Client: A lone tyrosine stands out among the residues of this site, on a helix of the target, an SPFH domain / Band 7 family protein from Mycobacteriaceae.

The target sequence is: MGIFTFNRITVSAGQCALEYRDGTLHRVLPPGRHRIDVAASVVRVEMREQVLTLAPQEVLTSDAVTLRITVALQFKVDDAVAYVEAAADPMAAVYLAAQIALRDLVAAVTADEVMQRAIALMPTRSPRRRGQPAPAPASR

The starting minibinder, 67 residues long, is: MRRRAVSVRRFRLAVEPPDEPDGPGSRRMSEEEFLRRYDAGDPALFEAPEPLTRAFDRAYERLRAAR

A model of the two together, with the target as the first chain:
Amino acid sequence: MGIFTFNRITVSAGQCALEYRDGTLHRVLPPGRHRIDVAASVVRVEMREQVLTLAPQEVLTSDAVTLRITVALQFKVDDAVAYVEAAADPMAAVYLAAQIALRDLVAAVTADEVMQRAIALMPTRSPRRRGQPAPAPASR
Amino acid sequence: MRRRAVSVRRFRLAVEPPDEPDGPGSRRMSEEEFLRRYDAGDPALFEAPEPLTRAFDRAYERLRAAR
Repeated sequence: MGIFTFNRITVSAGQCALEYRDGTLHRVLPPGRHRIDVAASVVRVEMREQVLTLAPQEVLTSDAVTLRITVALQFKVDDAVAYVEAAADPMAAVYLAAQIALRDLVAAVTADEVMQRAIALMPTRSPRRRGQPAPAPASR
Repeated sequence: MRRRAVSVRRFRLAVEPPDEPDGPGSRRMSEEEFLRRYDAGDPALFEAPEPLTRAFDRAYERLRAAR
């Protein structure tokens, strides 16, 4: 049995720390100095907005065009316990969810819609522009 | 309606145009170049719309529910 019965940790502003004892969540530690059991383990979670960048994604549009899309998401953790317990690697879960979301959304739109930033589907949006056909500048 | 573990403020996208087949000088944007342009506020980058955020929420919740 060691001489020390606790450790001191400091939790930075904008973070929290999850204290686990015997594999069970004991408490959530806010910013500040804390005493924790030497047998406890601590998981620190950044609660401020973060940017996660995905490797370039090759995704297929509804009109069968393959696009390369580089993605960054700005996100924050709202529930640190739910975030940490969602997966063995919580950031990998965020990354995978972003990949799935991008692929699902792009599969529903044409390449032209993506390039015109019409990636959002707004079927109730009335086309304000005239319905008349524009001249077809098919030169070259 | 459930509380989310994670909330997404925005997606930022850079879309490379479809390549001409085997065109010389064709290049892909690296992750580092994307971040540089993102930090610089490059107007060619754009914010993804709300349906992408909702698709993320659905995917993330399914991953959480997978135990």

How do they meet?

Consultant: The target's tyrosine, Y83, touches V6 on the binder's first strand. That strand pairs through backbone hydrogen bonds with the target strand from R68 to K76. The binder's second helix lays L52, F56, Y60 and L63 against a largely nonpolar target helix, A93 to L105. All structures and binding outcomes here are computational estimates, and none has been measured.

Client: Each variant makes replacements in the binder, starting from the current lead. What about S7D and R10A in the first strand, P17L in a loop and F46E in the second helix?

Consultant: Together they are predicted to be neutral. D7 keeps its backbone bond to target K76, but trades a hydrogen bond to target D78 for a nearby like charge. A10 loses a side-chain bond to target Q74, and E46 leaves target R117, while L17 gains nonpolar contact with target L67 and M115. Gains and losses may cancel.

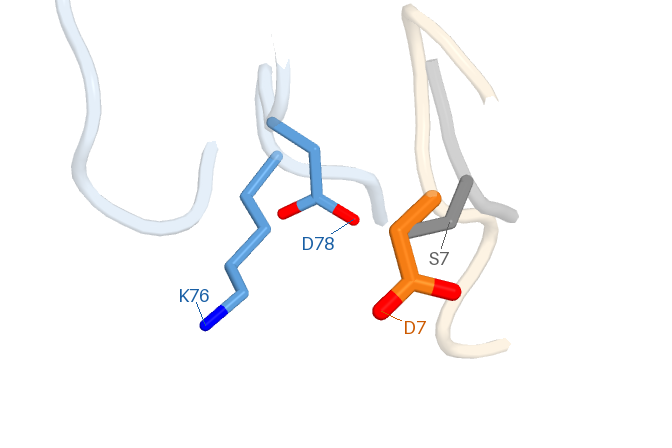
S7D is shown near target K76 and D78, with the old side chain gray, the new one orange and target residues blue. These views use one predicted model apiece and draw its polar contacts as dashes; a bond that most other predictions lack is treated as absent in the text.

Client: And R4E near the N-terminus, S7K, E31Q in the first helix and Y60M in the second?

Consultant: This variant is predicted to bind more weakly. K7 lacks the hydrogen bond to target D78, and M60 keeps target V94 and A97 but no longer reaches A93. Contacts at binder positions 4 and 31 are unchanged. Reduced coverage of the target helix may contribute, though no replacement is isolated.

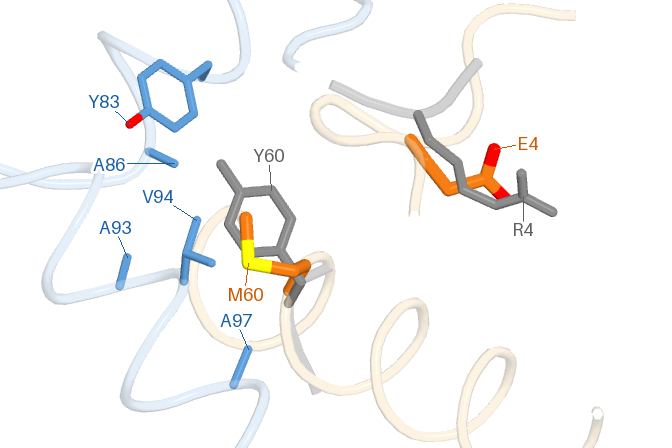
Y60M and R4E are shown with target Y83, A86, A93, V94 and A97.

Client: How do D22G, in a loop, and A44E, in the second helix, fare?

Consultant: The score is essentially unchanged. Binder position 22 has no lasting target contact, and position 44 only grazes target R117 either way, so the opposite charges form no evident salt bridge.

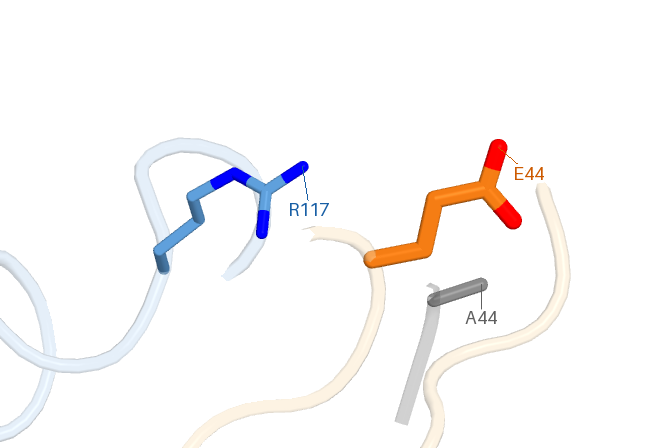
A44E is shown beside target R117.

Client: What of S7N and R12I, both in the first strand?

Consultant: The pair is superior by the score and becomes the current lead. N7 keeps serine's bonds to target K76 and D78, and I12 keeps the backbone bond to target A72. Elsewhere, binder R28 escapes a like charge, target R68, and forms hydrogen bonds with target T53. Isoleucine suits strands and may steady this one, but the contacts at the replaced positions do not explain the gain.

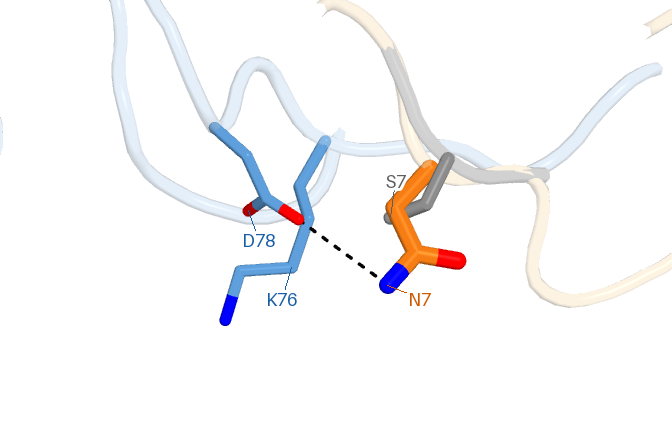
S7N is shown with target K76 and D78.

Client: And D22G with A44E on this background?

Consultant: They are again predicted to be neutral. G22 stays clear of the target, and E44 only brushes target R117.

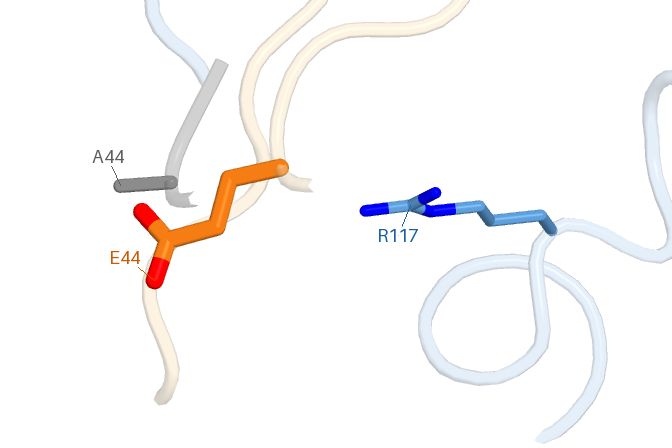
A44E is drawn with target R117.

Client: What happens with N7Q, A14S and E16M along the first strand, plus E31D?

Consultant: Predicted binding stays about level. Q7 gives up the bond to target D78 and leans on K76, while S14 preserves the backbone bonds to target T70. M16 adds contact with target R68 and T70, and D31 hydrogen-bonds to target T53. Strand pairing survives, which may explain the tolerance.

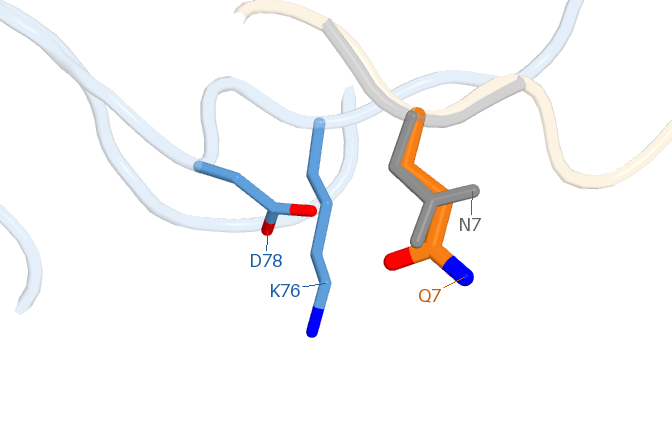
N7Q is shown with target K76 and D78.

Client: How about A44E with A55K, both in the second helix?

Consultant: The predicted effect is neutral. Alanine at binder position 55 touches only target A101, whereas the longer lysine also reaches D104 and L105. E44 makes no lasting contact. The wider reach brings no clear gain here.

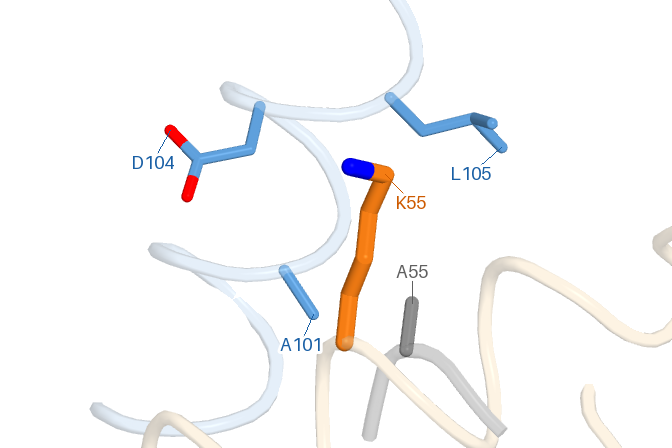
A55K is shown with target A101, D104 and L105.

Client: And A5P, just before the first strand, with R28F in the second strand?

Consultant: These score about the same as the current lead. P5 retains the backbone bonds to target D78 and D79 and the contact with A82. F28 still touches target L54 and A55 but cannot make arginine's hydrogen bonds to T53, suggesting those bonds are dispensable.

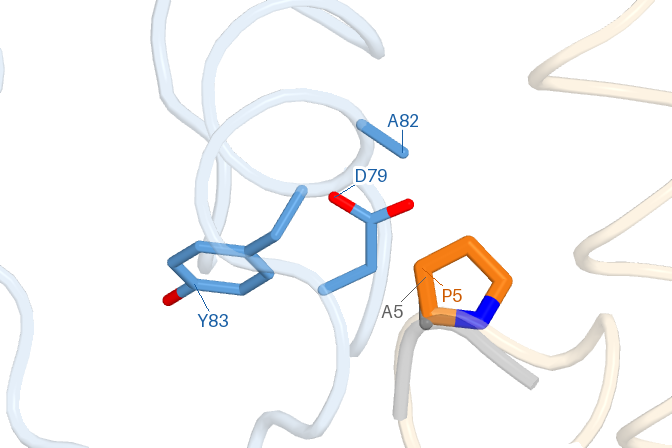
A5P is shown with target D79, A82 and Y83.

Client: What do L45I and Y60A do in the second helix?

Consultant: They are predicted to be deleterious. Binder position 45 stays off the target. Y60 covers target A93, V94 and A97, while alanine scarcely reaches A97. Uncovering that nonpolar patch is the likeliest cause, although binder R28 also loses contacts.

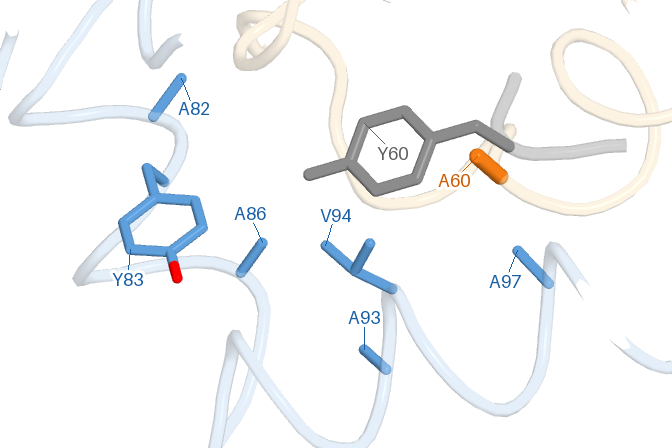
Y60A is shown with target A82, Y83, A86, A93, V94 and A97.

Client: What about E31W in the first helix and P43N in the second?

Consultant: The score hardly moves. W31 exchanges contact with target V51 and T53 for A72, and N43 gains a backbone hydrogen bond to target R117. The large ring seems to be accommodated without adding much.

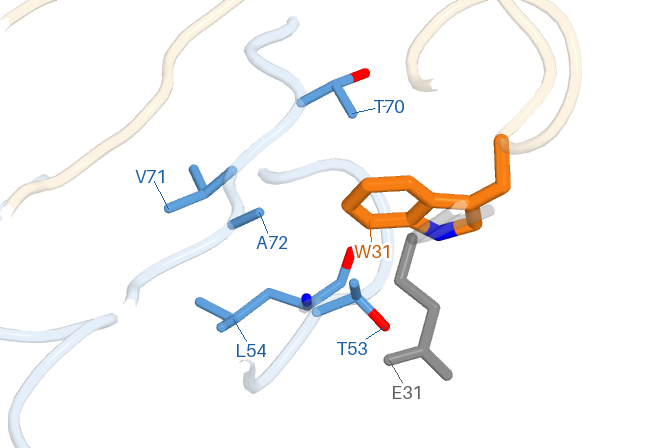
E31W is shown near target T53, L54, T70, V71 and A72, with the old binder laid onto the new pose.

Client: And R4M, A44N, F56L in the second helix, and R67W at the C-terminus?

Consultant: This variant is predicted to bind far more weakly. L56 keeps target L73, A97 and A98 but loses V94. W67 drops arginine's hydrogen bond to the backbone of target E85 and rests on A86 and A87. M4 and N44 hardly engage. Phenylalanine may fill the space between target strand and helix better than leucine, but the replacements cannot be separated.

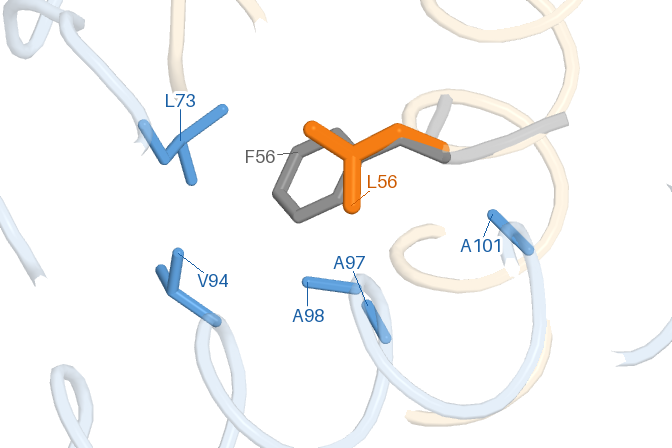
F56L is shown with target L73, V94, A97, A98 and A101, with the old binder overlaid on the new pose.

Client: How does the combination of R10E, F11T, E31K and the second-helix replacement A59V do?

Consultant: It is inferior by the score. The pose shifts: E10 loses arginine's bonds to target Q74 and lies against nonpolar L73, a poor neighbor for a charge. T11 makes a backbone bond to target A72 but lacks phenylalanine's contacts with V71, L73 and A98. K31 leaves the target, while V59 adds target A101. Poorer nonpolar packing along the strand may be responsible.

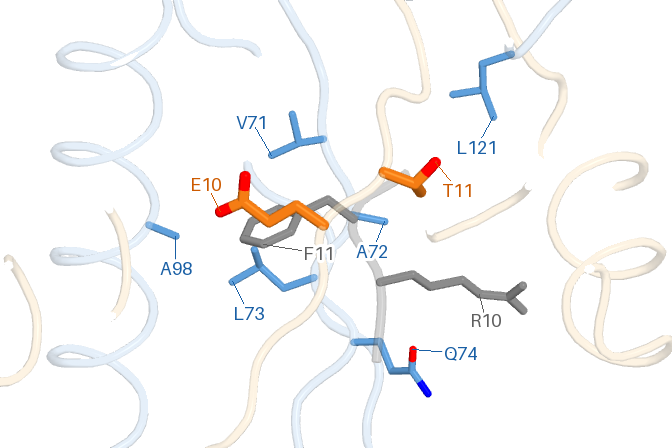
F11T and R10E are shown with target V71, A72, L73, Q74, A98 and L121.

Client: What of S26E, in a loop, with L45T, L52M and Y60L in the second helix?

Consultant: The set is predicted to be neutral. L60 covers target A93, V94 and A97 as tyrosine does, so an aromatic ring appears unnecessary there. M52 keeps target A101 and L105 and adds L102. E26 and T45 only skim the surface.

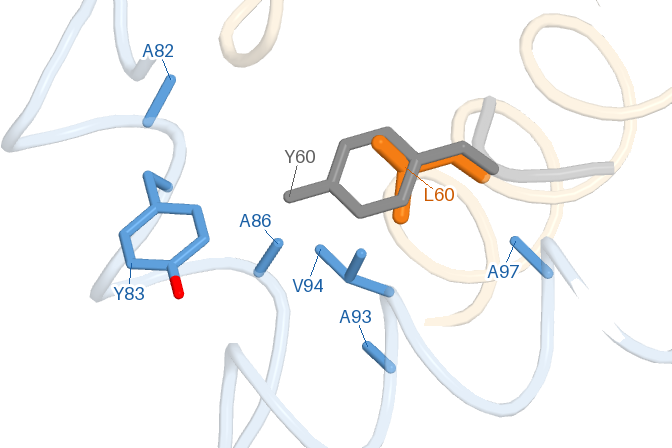
Y60L is shown with target A82, Y83, A86, A93, V94 and A97.

Client: And R10L with A55M?

Consultant: Weaker binding is predicted. The pose shifts, with L10 leaving target Q74 for L73 and binder F11 pairing with target A72. Binder R9 loses its salt bridge to target E49. M55 extends from target A101 to D104 and L105, but that apparently fails to offset the rearranged strand.

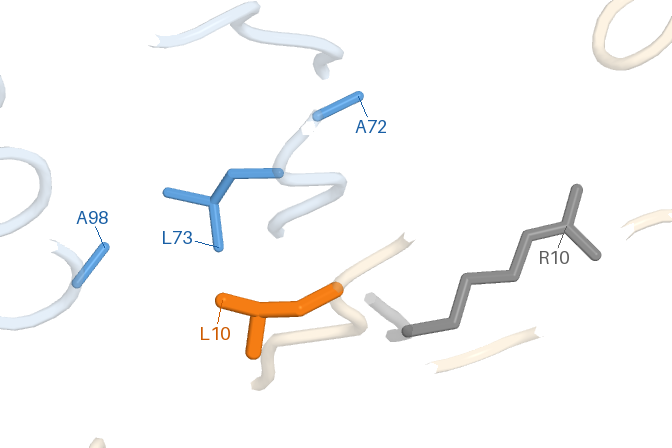
R10L is shown with target A72, L73 and A98, with the old binder laid onto the new pose.

Client: What about R10A and D22G, with P49A and A55K in the second helix?

Consultant: This variant is predicted to bind far more tightly, and it becomes the current lead. The pose shifts: A10 gives up the bonds to target Q74 and lightly touches A72 and L73, while binder V8 meets target F75 and binder F11 pairs with target A72. K55 spans target A101, D104 and L105; G22 and A49 make no lasting contact.

Glutamate and leucine at position 10 accompany similar shifts in inferior variants, so a small residue may fit this arrangement better. Yet R10A, D22G and A55K each appear in earlier neutral variants, and P49A is never tested alone, so credit belongs to the combination.

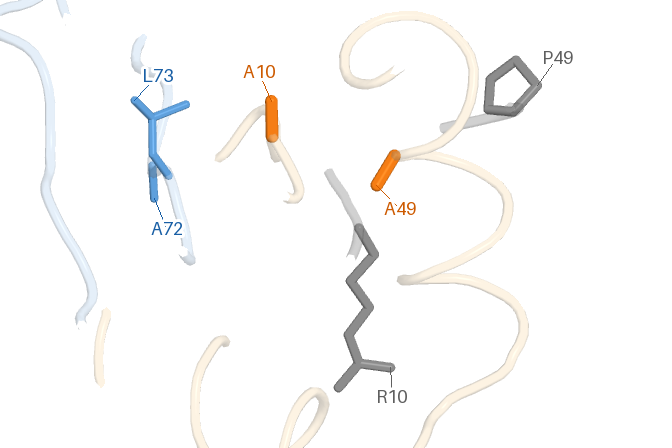
R10A and P49A are shown with target A72 and L73, with the old binder overlaid on the new pose.

Client: How do A44W and P51F, both in the second helix, compare?

Consultant: They are far inferior by the score. A44 grazes target L121, whereas W44 sits against A120, and position 51 only brushes target L105 either way. Binder V15 loses target A118, and binder R27 trades target A118 and M122 for M115. The added bulk may disturb this neighboring patch, though the contacts leave the size of the drop unexplained.

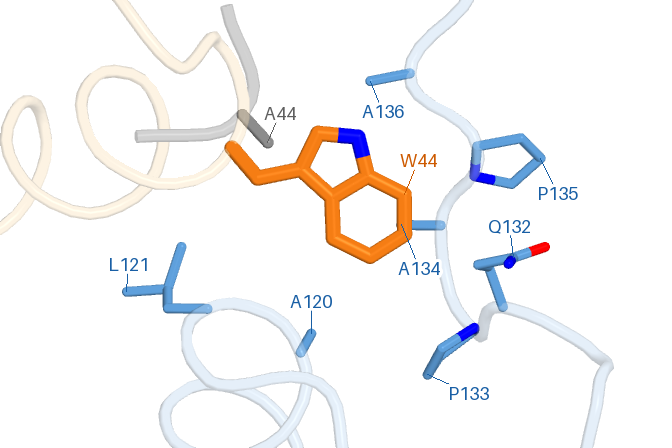
A44W is shown with target A120, L121 and Q132 through A136.

Client: And reverting with G22D and K55A?

Consultant: That is predicted to be neutral, so the current lead stays. D22 touches target R128, and A55 keeps target A101 while losing D104 and L105. Neither glycine nor lysine seems essential, unless the effects cancel.

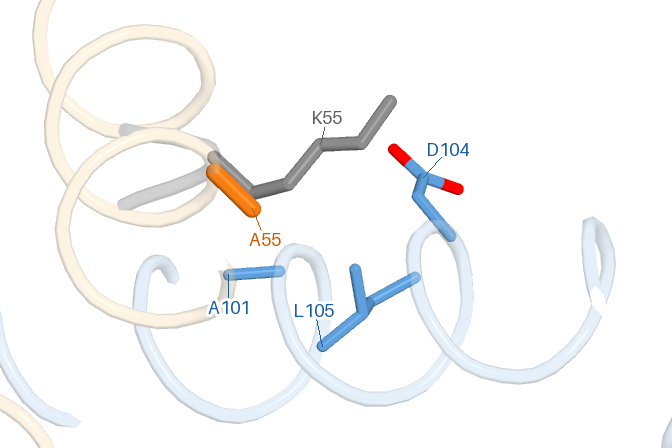
K55A is shown with target A101, D104 and L105.

Client: Which design comes out best overall?

Consultant: The one carrying S7N, R10A, R12I, D22G, P49A and A55K. It is far superior to the start by the score, and its modelled interface is confident.

Its sequence is: MRRRAVNVRAFILAVEPPDEPGGPGSRRMSEEEFLRRYDAGDPALFEAAEPLTRKFDRAYERLRAAR

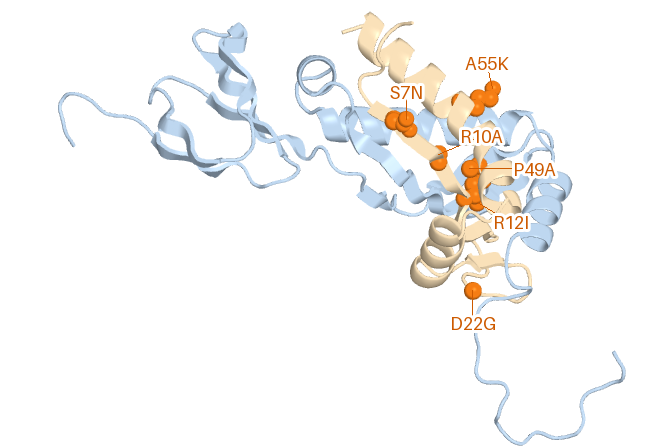
The final complex is shown with the target pale blue, the binder pale orange and side chains that differ from the start as orange spheres.

Client: What does this target want from a binder?

Consultant: The predictions favor a strand whose backbone pairs with target R68, T70, A72, Q74 and K76. Nonpolar side chains line it: binder V6 against target Y83, V8 against F75, I12 against I69, and V15 against V114, M115 and A118. In the best pose, binder position 10 is small, and R27 and M29 cover the area around target M122.

They also favor a nonpolar helix face, with binder L52, F56, A59, Y60 and L63 covering target A93 to L105. Position 56 is best left as phenylalanine, position 52 accepts methionine, and position 60 appears to need enough bulk to span target A93, V94 and A97, as tyrosine and leucine do.

The predictions argue against alanine or methionine at binder position 60, glutamate or leucine at 10, threonine at 11, leucine at 56, and large aromatics at 44 and 51 together. Each warning comes from a variant with several replacements, so the blame on any single one remains an inference.